# Substitutions in a minibinder against ribosome-binding factor A

The target is ribosome-binding factor A from a Bryobacterales bacterium: MDVRRSARVAEAIRDELTELIGFELTDPRLKGVSVSRVEVSPDMRHASVLMVVPGSEAEQKTALNALDHAAPHLRHQLATRLDLRRTPELGFAIERWEEAPERVQILLQRAKKTRGRG

The starting design is a 70-residue helical minibinder: PKLSDEELLDEALAVYDELGDENPSDRYRAAMLKIKGVAERGLFEGESEEAAEVMVRFQDIVRERRRARQ

Predicted complex (target, then binder):
């Protein structure tokens, strides 16, 4: 697979989704949500869309559910706006706010590192 | 010193205004990522809830500006 072609498609999807999600959809669950980056699989069948969703874990989950619900509509819009032989299926994930500390905490718990007793 | 809500919003608008509109999605994304970056670096007075409110306010301002041009 040509990495440059995959990267160009990912950029086109990123730009179109930014427009759709930021300014065309009116779903209140998606207010303040934006696209960070898009990665397209080598076979062009799947696109991973990383979203910036601030707020609580519950609010992030609500936004993710709304994006998953909107995914067929968004995919259709991409097919219309982009001249692709095949439009990838969209998978949404959240680029978590403050999650690096939480991920580190989870890993430290598994390693049983309890430095806080010191 | 940390930014207030209004100062953070002003930073996002400054990013948005500074970039040309040759790619409108790029300027919008850059400004949103500025809000996220400032908050993640601990340079914002508020919590994630207040940062979310700034993002919503920024989006609303941009939506209004886009409607005014049309």
């Amino acid at each position: 697979m040509d990495v440059r072609r995959s990267a160009r498609v990912a950029e086109a999807i990123r730009d179109e989704l930014t427009e759709l999600i930021g300014f065309e959809l009116t779903d209140p669950r998606l207010k303040g949500v934006s696209v960070s980056r898009v990665e397209v699989s080598p076979d062009m069948r799947h696109a991973s869309v990383l979203m910036v969703v601030p707020g609580s874990e519950a609010e992030q989950k609500t936004a993710l559910n709304a994006l998953d619900h909107a995914a067929p509509h968004l995919r259709h819009q991409l097919a219309t706006r982009l001249d692709l032989r095949r439009t990838p299926e969209l998978g949404f994930a959240i680029e978590r706010w403050e999650e690096a500390p939480e991920r580190v905490q989870i890993l430290l718990q598994r390693a049983k590192k309890t430095r806080g007793r010191g | 010193p940390k930014l207030s809500d209004e100062e953070l919003l002003d930073e996002a608008l400054a990013v948005y205004d500074e970039l040309g509109d040759e790619n409108p999605s790029d300027r919008y994304r850059a400004a949103m990522l500025k809000i996220k970056g400032v908050a993640e670096r601990g340079l914002f007075e508020g919590e994630s809830e207040e940062a979310a409110e700034v993002m919503v306010r920024f989006q609303d301002i941009v939506r209004e500006r886009r409607r005014a041009r049309q």

The binder starts with its second and third helices against the target. The site includes a helical stretch carrying Arg14, Asp15, Glu19 and Phe23, strand residues such as Ser34 and Val52, and loop residues such as Gly32, Pro54 and Trp97. All structures and outcomes here are computed rather than measured, so every statement about binding is a prediction.

Each variant is built on the current lead and compared with it. At first, that is the starting design.

## K36W/Q59M

Binder Lys36, in helix 2, rests against target Val52 and Trp97. Binder Gln59, in helix 3, hydrogen-bonds to the backbone of target Gly22 and Gly32. In the K36W/Q59M variant, predicted recognition of the target is far poorer, and no reliable bound arrangement emerges. Methionine cannot reproduce the amide's hydrogen bonds and tryptophan may be too bulky, so either could be responsible.

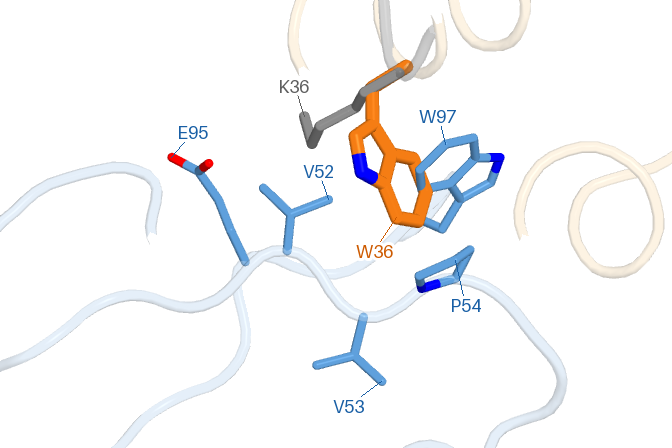
K36W overlaid near target Val52, Pro54 and Trp97, with the old side chain gray, the new one orange and target residues blue. The close-ups each come from a single predicted structure, whose polar contacts are dashed; the text follows the consensus of the predictions, so the two can differ.

## R29Y/A52V

Binder Arg29, in helix 2, lies against target Arg14 and Val35 and hydrogen-bonds to the Ser36 backbone. Binder Ala52, in helix 3, touches target Pro54. Carrying R29Y/A52V, the binder forms a much weaker predicted interaction and cannot be placed with confidence. Tyrosine removes a like-charge pairing with target Arg14, but its rigid ring, or the branched valine, may fit badly.

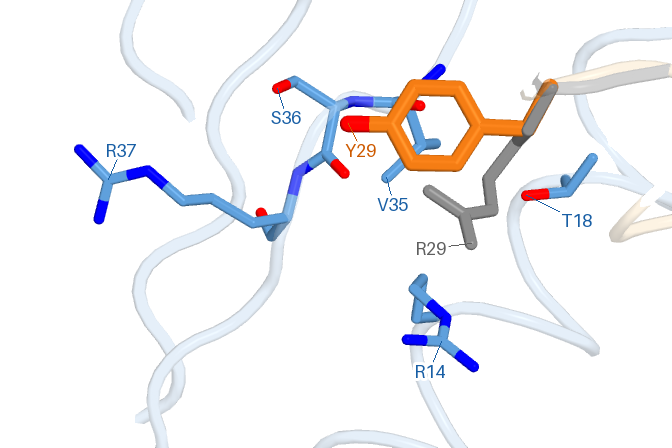
R29Y overlaid near target Arg14, Val35 and Ser36.

## N23S/R66I

Binder Asn23, in a loop, only grazes target Asp15. Binder Arg66, in helix 3, forms a salt bridge with target Glu19 and leans on Phe23. The variant shows a large loss of predicted affinity, with no dependable pose. Position 66 is the likelier cause, since isoleucine has neither arginine's charge nor its reach.

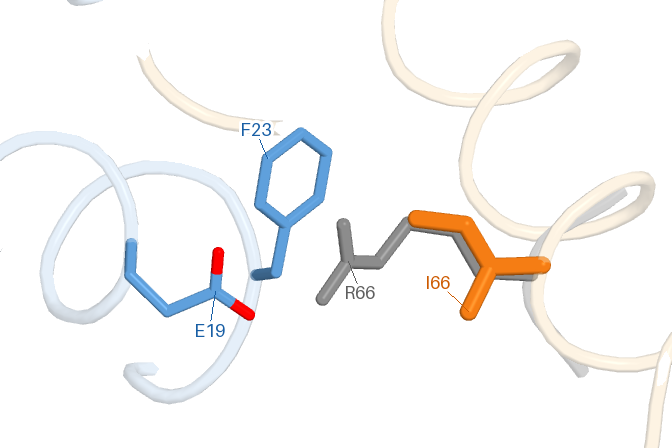
R66I overlaid beside target Glu19 and Phe23.

## E40K/R66L

Binder Glu40, in helix 2, brushes target Arg96, while binder Arg66 pairs with target Glu19 and contacts Phe23. Predicted binding deteriorates sharply after E40K/R66L, and the pose is uncertain. Leucine, like isoleucine, cannot form a salt bridge, which suggests that hydrophobic contact alone is insufficient here. The charge reversal at position 40 may also contribute.

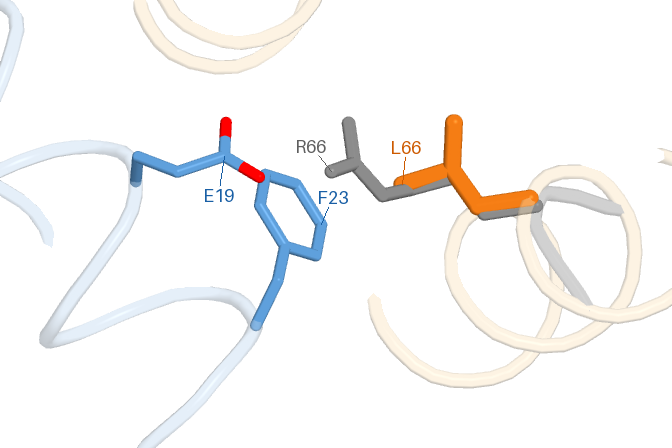
R66L overlaid beside target Glu19 and Phe23.

## S48R/Q59M

Binder Ser48, in helix 3, sits at the fringe of target Pro54 and Gly55, and binder Gln59 bonds to the target backbone. This pair seems to hurt predicted binding badly, leaving no convincing complex. Q59M has now accompanied a large loss with different partners, which casts suspicion on it without clearing S48R.

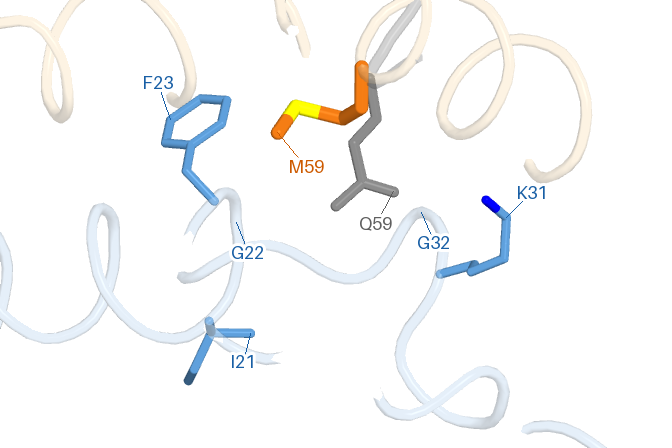
Q59M overlaid near target Gly22, Phe23 and Gly32.

## R29L/A39Y

Binder Arg29 sits close to the like charge of target Arg14, touching Val35 and the Ser36 backbone. Binder Ala39, also in helix 2, contacts target Trp97. In the R29L/A39Y variant, predicted recognition is far better, and it becomes the current lead.

The binder shifts on the target. Its Leu29 nestles against target Ser36 and Val104, while its Tyr39 makes no consistent contact. Helix 1 now engages a target helix near the C-terminus: binder Val15 meets target Ala111, binder Leu19 meets target Leu107, and binder Glu18 hydrogen-bonds to target Thr114. Binder Ser25 gives up its packing on target Asp15, as does binder Lys36 on target Val52.

A compact, neutral leucine plausibly relieves repulsion and suits the nonpolar valine. Still, neither substitution is tested alone, so the credit belongs to the pair.

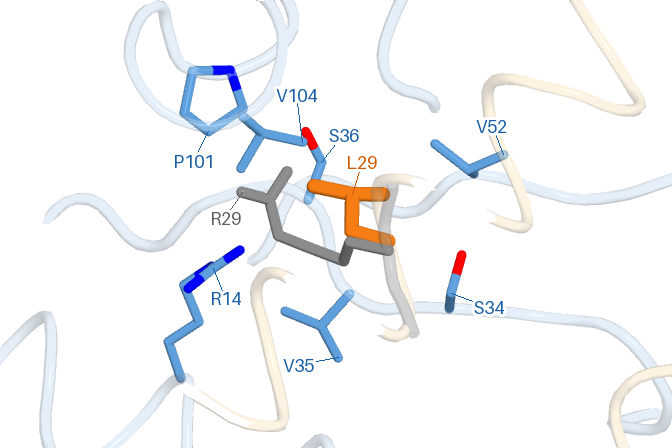
R29L overlaid near target Arg14, Ser36 and Val104.

## E47D/S48Q

Binder Glu47, in a loop, has no lasting target contact, and binder Ser48 just reaches target Gly55 and Ser56. Carrying E47D/S48Q, the binder forms a stronger predicted interaction than the current lead and replaces it, retaining R29L/A39Y.

Binder Gln48 hydrogen-bonds to the backbone of target Gly55 and lies against Gly55 and Ser56. Its longer side chain probably spans a gap that serine could not. Binder Asp47 still makes no regular contact, though an indirect contribution is possible.

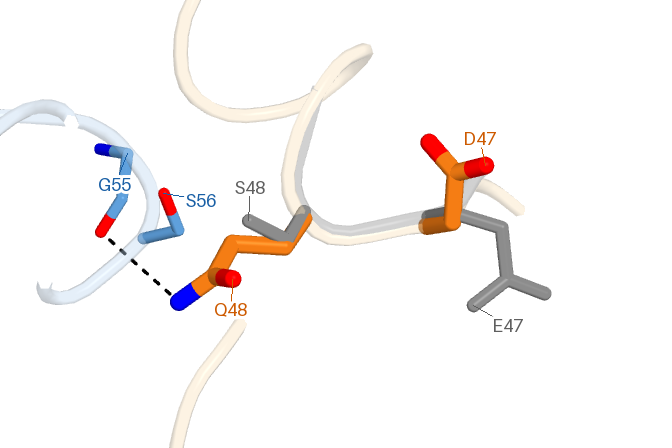
E47D/S48Q with target Gly55 and Ser56.

## E22Q/S25K

Binder Glu22, in a loop, touches target Leu107 and forms a salt bridge with Arg110. Binder Ser25, in helix 2, hydrogen-bonds to target Asp15 and Thr18. The result is a large loss of predicted affinity.

Binder Gln22 keeps the leucine contact but loses the salt bridge. Binder Lys25 trades serine's hydrogen bonds for a salt bridge to target Glu19 and a backbone hydrogen bond with Arg14. Meanwhile, binder Glu18 moves from target Ala111 and Thr114 to Arg115. The long lysine may displace the binder enough to outweigh the new charge pairs.

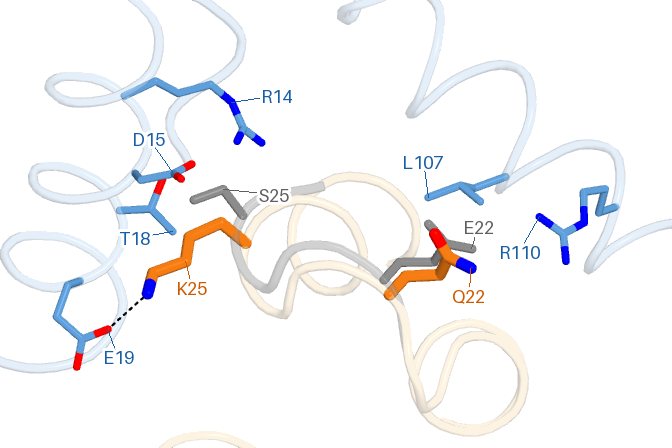
E22Q/S25K with target Asp15, Thr18, Glu19, Leu107 and Arg110.

## A14R/Q59D

Binder Ala14, in helix 1, rests on target Arg115, and binder Gln59 still bonds to the backbone of target Gly22 and Gly32. Modelled binding deteriorates severely, and no trustworthy pose is found. The new arginine could repel target Arg115, while aspartate is shorter than glutamine and cannot donate a side-chain hydrogen bond.

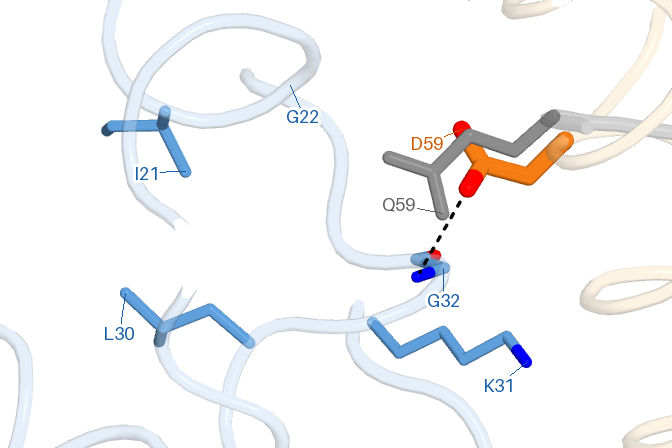
Q59D near target Gly22, Lys31 and Gly32.

## D26I/A30D

In helix 2, binder Asp26 forms salt bridges with target Arg14 and Arg103 and contacts Val104 and Leu107. Binder Ala30 lightly touches target Val104 and Leu108. These substitutions seem very harmful to predicted binding, and the binder's placement is unresolved. The likely problem is mismatched chemistry: a charge is removed from between arginines, and another is introduced beside hydrophobic residues.

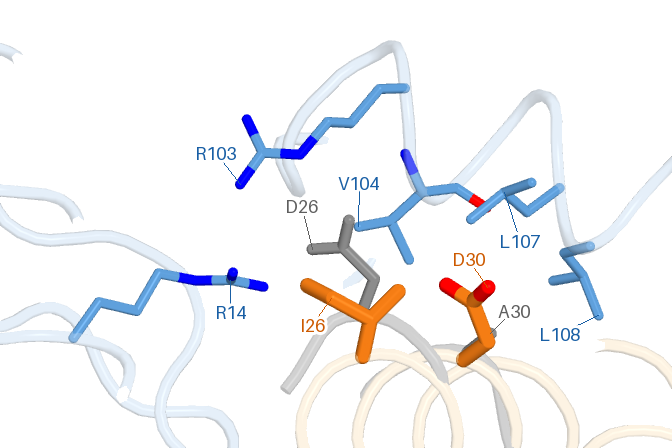
D26I/A30D overlaid near target Arg14, Arg103, Val104 and Leu108.

## D26Y/Y28T

Binder Asp26 pairs with target Arg14 and Arg103, and binder Tyr28, also in helix 2, lies against target Phe23 and Ser34. Predicted recognition is much poorer in this variant, with no credible docking arrangement. Tyrosine, like isoleucine, lacks the negative charge that position 26 appears to need. Threonine at 28 also offers less surface to the target's phenylalanine.

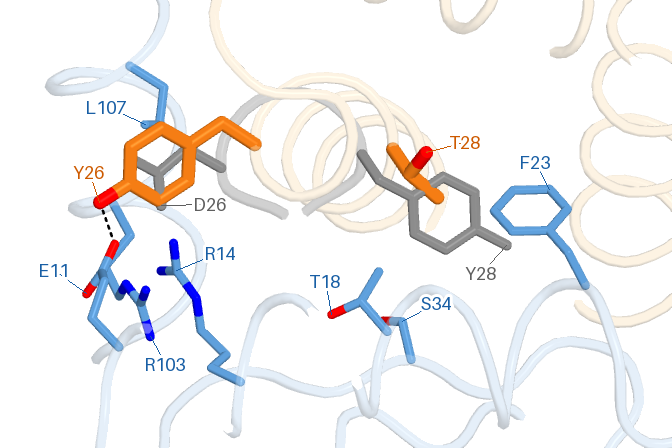
D26Y/Y28T with target Arg14, Phe23, Ser34 and Arg103.

## L33E/Q59P

Binder Leu33, in helix 2, contacts target Trp97 and Ala100, while binder Gln59 hydrogen-bonds to the target backbone. Carrying L33E/Q59P, the binder is expected to interact far more weakly, and its pose is undefined. Glutamate puts a charge against a nonpolar surface, and proline both removes the amide and may distort helix 3. Either could explain the loss.

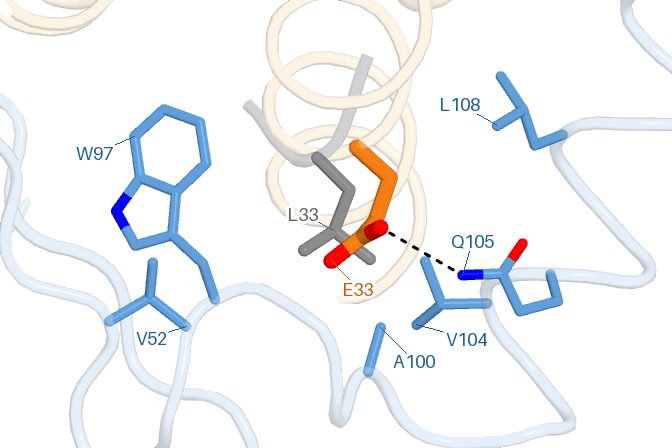
L33E near target Trp97, Ala100 and Val104.

## E22Q/R63K

Binder Glu22 contacts target Leu107 and pairs with Arg110. Binder Arg63, in helix 3, hydrogen-bonds to the backbone of target Gly22 and Leu25 and leans on Phe23. Predicted affinity is roughly level with that of the current lead, which stays in place.

Binder Gln22 and Lys63 keep their packing on target Leu107 and Phe23, respectively, but lose the salt bridge and backbone bonds. Lys63 also approaches the like charge of target Lys31. The lost interactions therefore look dispensable, which points to S25K as the main problem in E22Q/S25K.

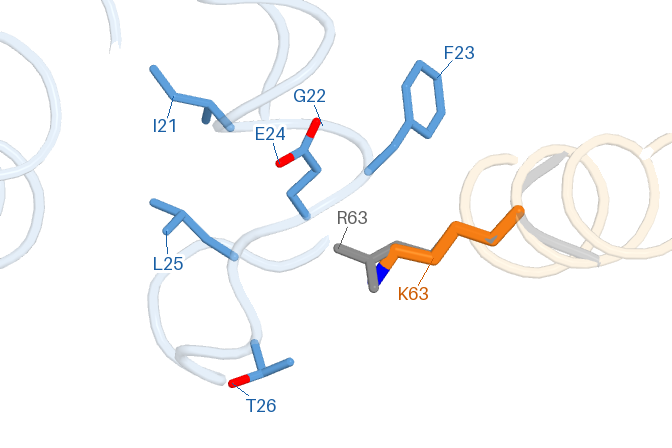
R63K near target Gly22, Phe23 and Leu25.

## L29F/Q59N

Binder Leu29 sits against target Ser36 and Val104, and binder Gln59 reaches the backbone of target Gly22 and Gly32. Computed binding deteriorates greatly after L29F/Q59N, and no pose is well supported. Asparagine preserves the amide but may fall short of its partners, while phenylalanine may crowd the space that leucine fills.

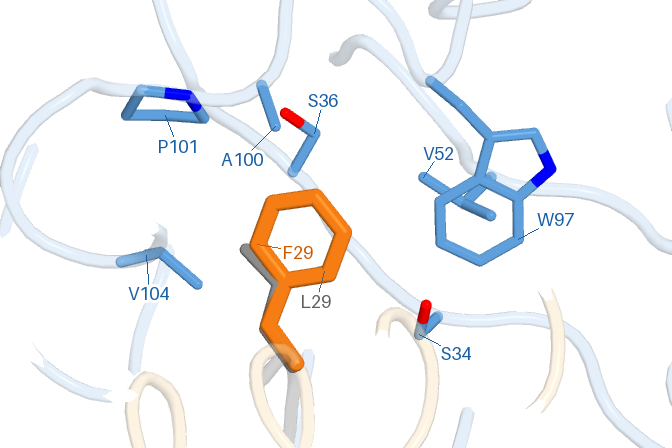
L29F near target Ser36, Val52 and Val104.

## L19Q/L29Y

Binder Leu19, in helix 1, contacts target Leu107 and Ala111, and binder Leu29 contacts target Ser36 and Val104. The pair seems to hurt predicted binding greatly.

Binder Tyr29 keeps leucine's partners, hydrogen-bonds to target Ser36 and reaches Val52. Binder Gln19, however, only skims target Arg110, and binder Glu18 loses target Ala111 and Thr114. Helix 1 appears to loosen, perhaps because glutamine is too polar, because the ring moves the binder, or both.

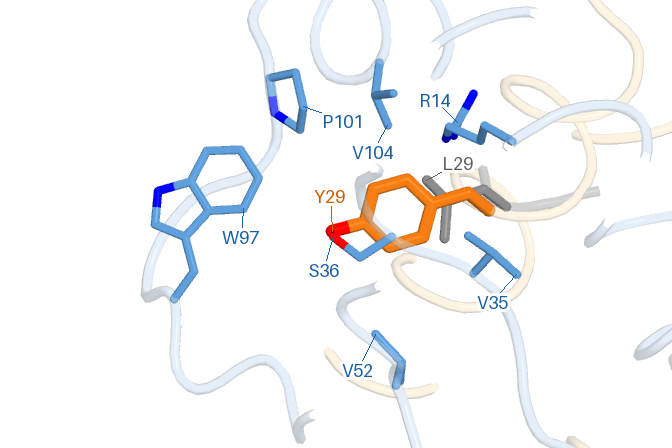
L29Y near target Ser36, Val52 and Val104.

## L19M/V56S

Binder Leu19 rests on target Leu107 and Ala111, and binder Val56, in helix 3, rests on target Lys31. In this variant, predicted recognition is far poorer.

Binder Met19 retains only target Leu107, and binder Ser56 hardly reaches target Lys31 and Gly32. Binder Val15, Glu18 and Asp26 also lose packing on the target's C-terminal helix. Methionine is hydrophobic, so leucine's shape may matter, although the smaller serine could share the blame.

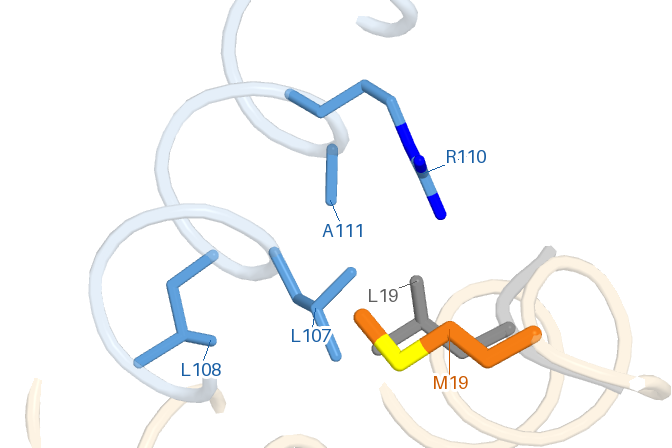
L19M near target Leu107 and Ala111.

## E22D/E40N

Binder Glu22 engages target Leu107 and Arg110, and binder Glu40 now lies against target Trp97. Carrying E22D/E40N, the binder forms a weaker predicted interaction than the current lead, a more moderate loss than the earlier ones.

Binder Asp22 merely brushes target Arg115, binder Asn40 scarcely touches target Trp97, and helix 1 loses contacts. Since glutamine is tolerated at position 22, reach toward target Leu107 may matter more than charge. Shortening position 40 could contribute too.

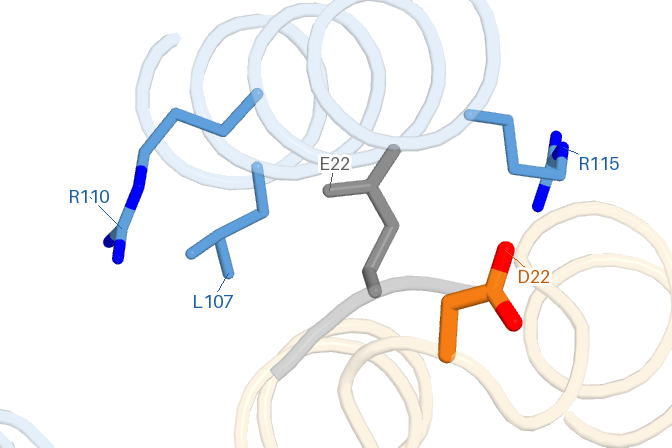
E22D with target Leu107, Arg110 and Arg115.

## V15I/G37A

Binder Val15, in helix 1, contacts target Leu108 and Ala111, while binder Gly37, in helix 2, grazes target Trp97. The variant shows a large loss of predicted affinity.

Binder Ile15 keeps valine's partners, and binder Ala37 has no persistent contact. Binder Lys36 and Glu40 lose target Trp97, and Lys36 also loses its hydrogen bond to the target Val53 backbone. The extra bulk may disturb how the helices sit, but the contacts do not fully explain so large an effect.

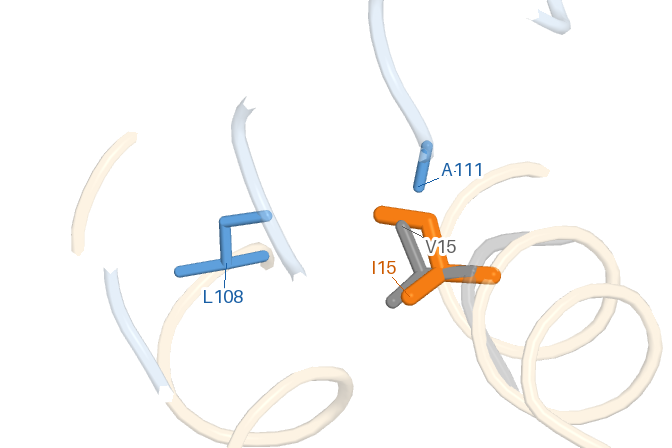
V15I beside target Leu108 and Ala111.

## The final design

The best design carries R29L/A39Y/E47D/S48Q: PKLSDEELLDEALAVYDELGDENPSDRYLAAMLKIKGVYERGLFEGDQEEAAEVMVRFQDIVRERRRARQ

It is predicted to bind far better than the start, and its interface is modelled with confidence.

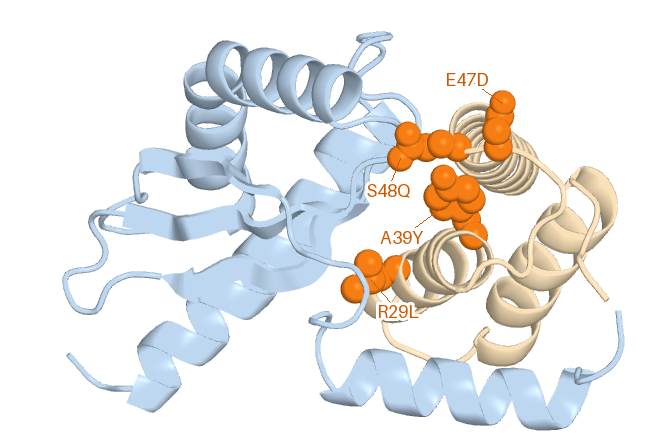
The final complex, with the target pale blue, the binder pale orange and side chains that differ from the start as orange spheres.

## What this target wants from a binder

Because substitutions come in pairs, preferences at single positions remain inferences. The predictions favor aliphatic side chains against the target's C-terminal helix and the nearby Trp97: binder Val15 at target Leu108 and Ala111, Leu19 at Leu107, Leu29 at Val104, and Leu33 at Trp97. Leu29 is favored together with Tyr39, whose role is unexplained.

They also favor polar groups with the right reach. Binder Asp26 pairs with target Arg14 and Arg103, and binder Arg66 with target Glu19. Binder Gln59 bonds to the backbone of target Gly22 and Gly32, and binder Gln48, introduced with Asp47, to that of Gly55. A small binder Ser25 suits target Asp15 and Thr18, while binder Tyr28, Val62 and Arg63 cover target Phe23. Glutamine at binder position 22 and lysine at 63 are tolerated together.

On the binder, the predictions argue against replacing Gln59, removing the charge at 26 or 66, placing an aromatic ring at 29 or lysine at 25, and putting acids against the nonpolar surface at 30 or 33. Even conservative changes at 15, 19 and 22 accompany predicted losses, so fit appears to matter as much as chemical class.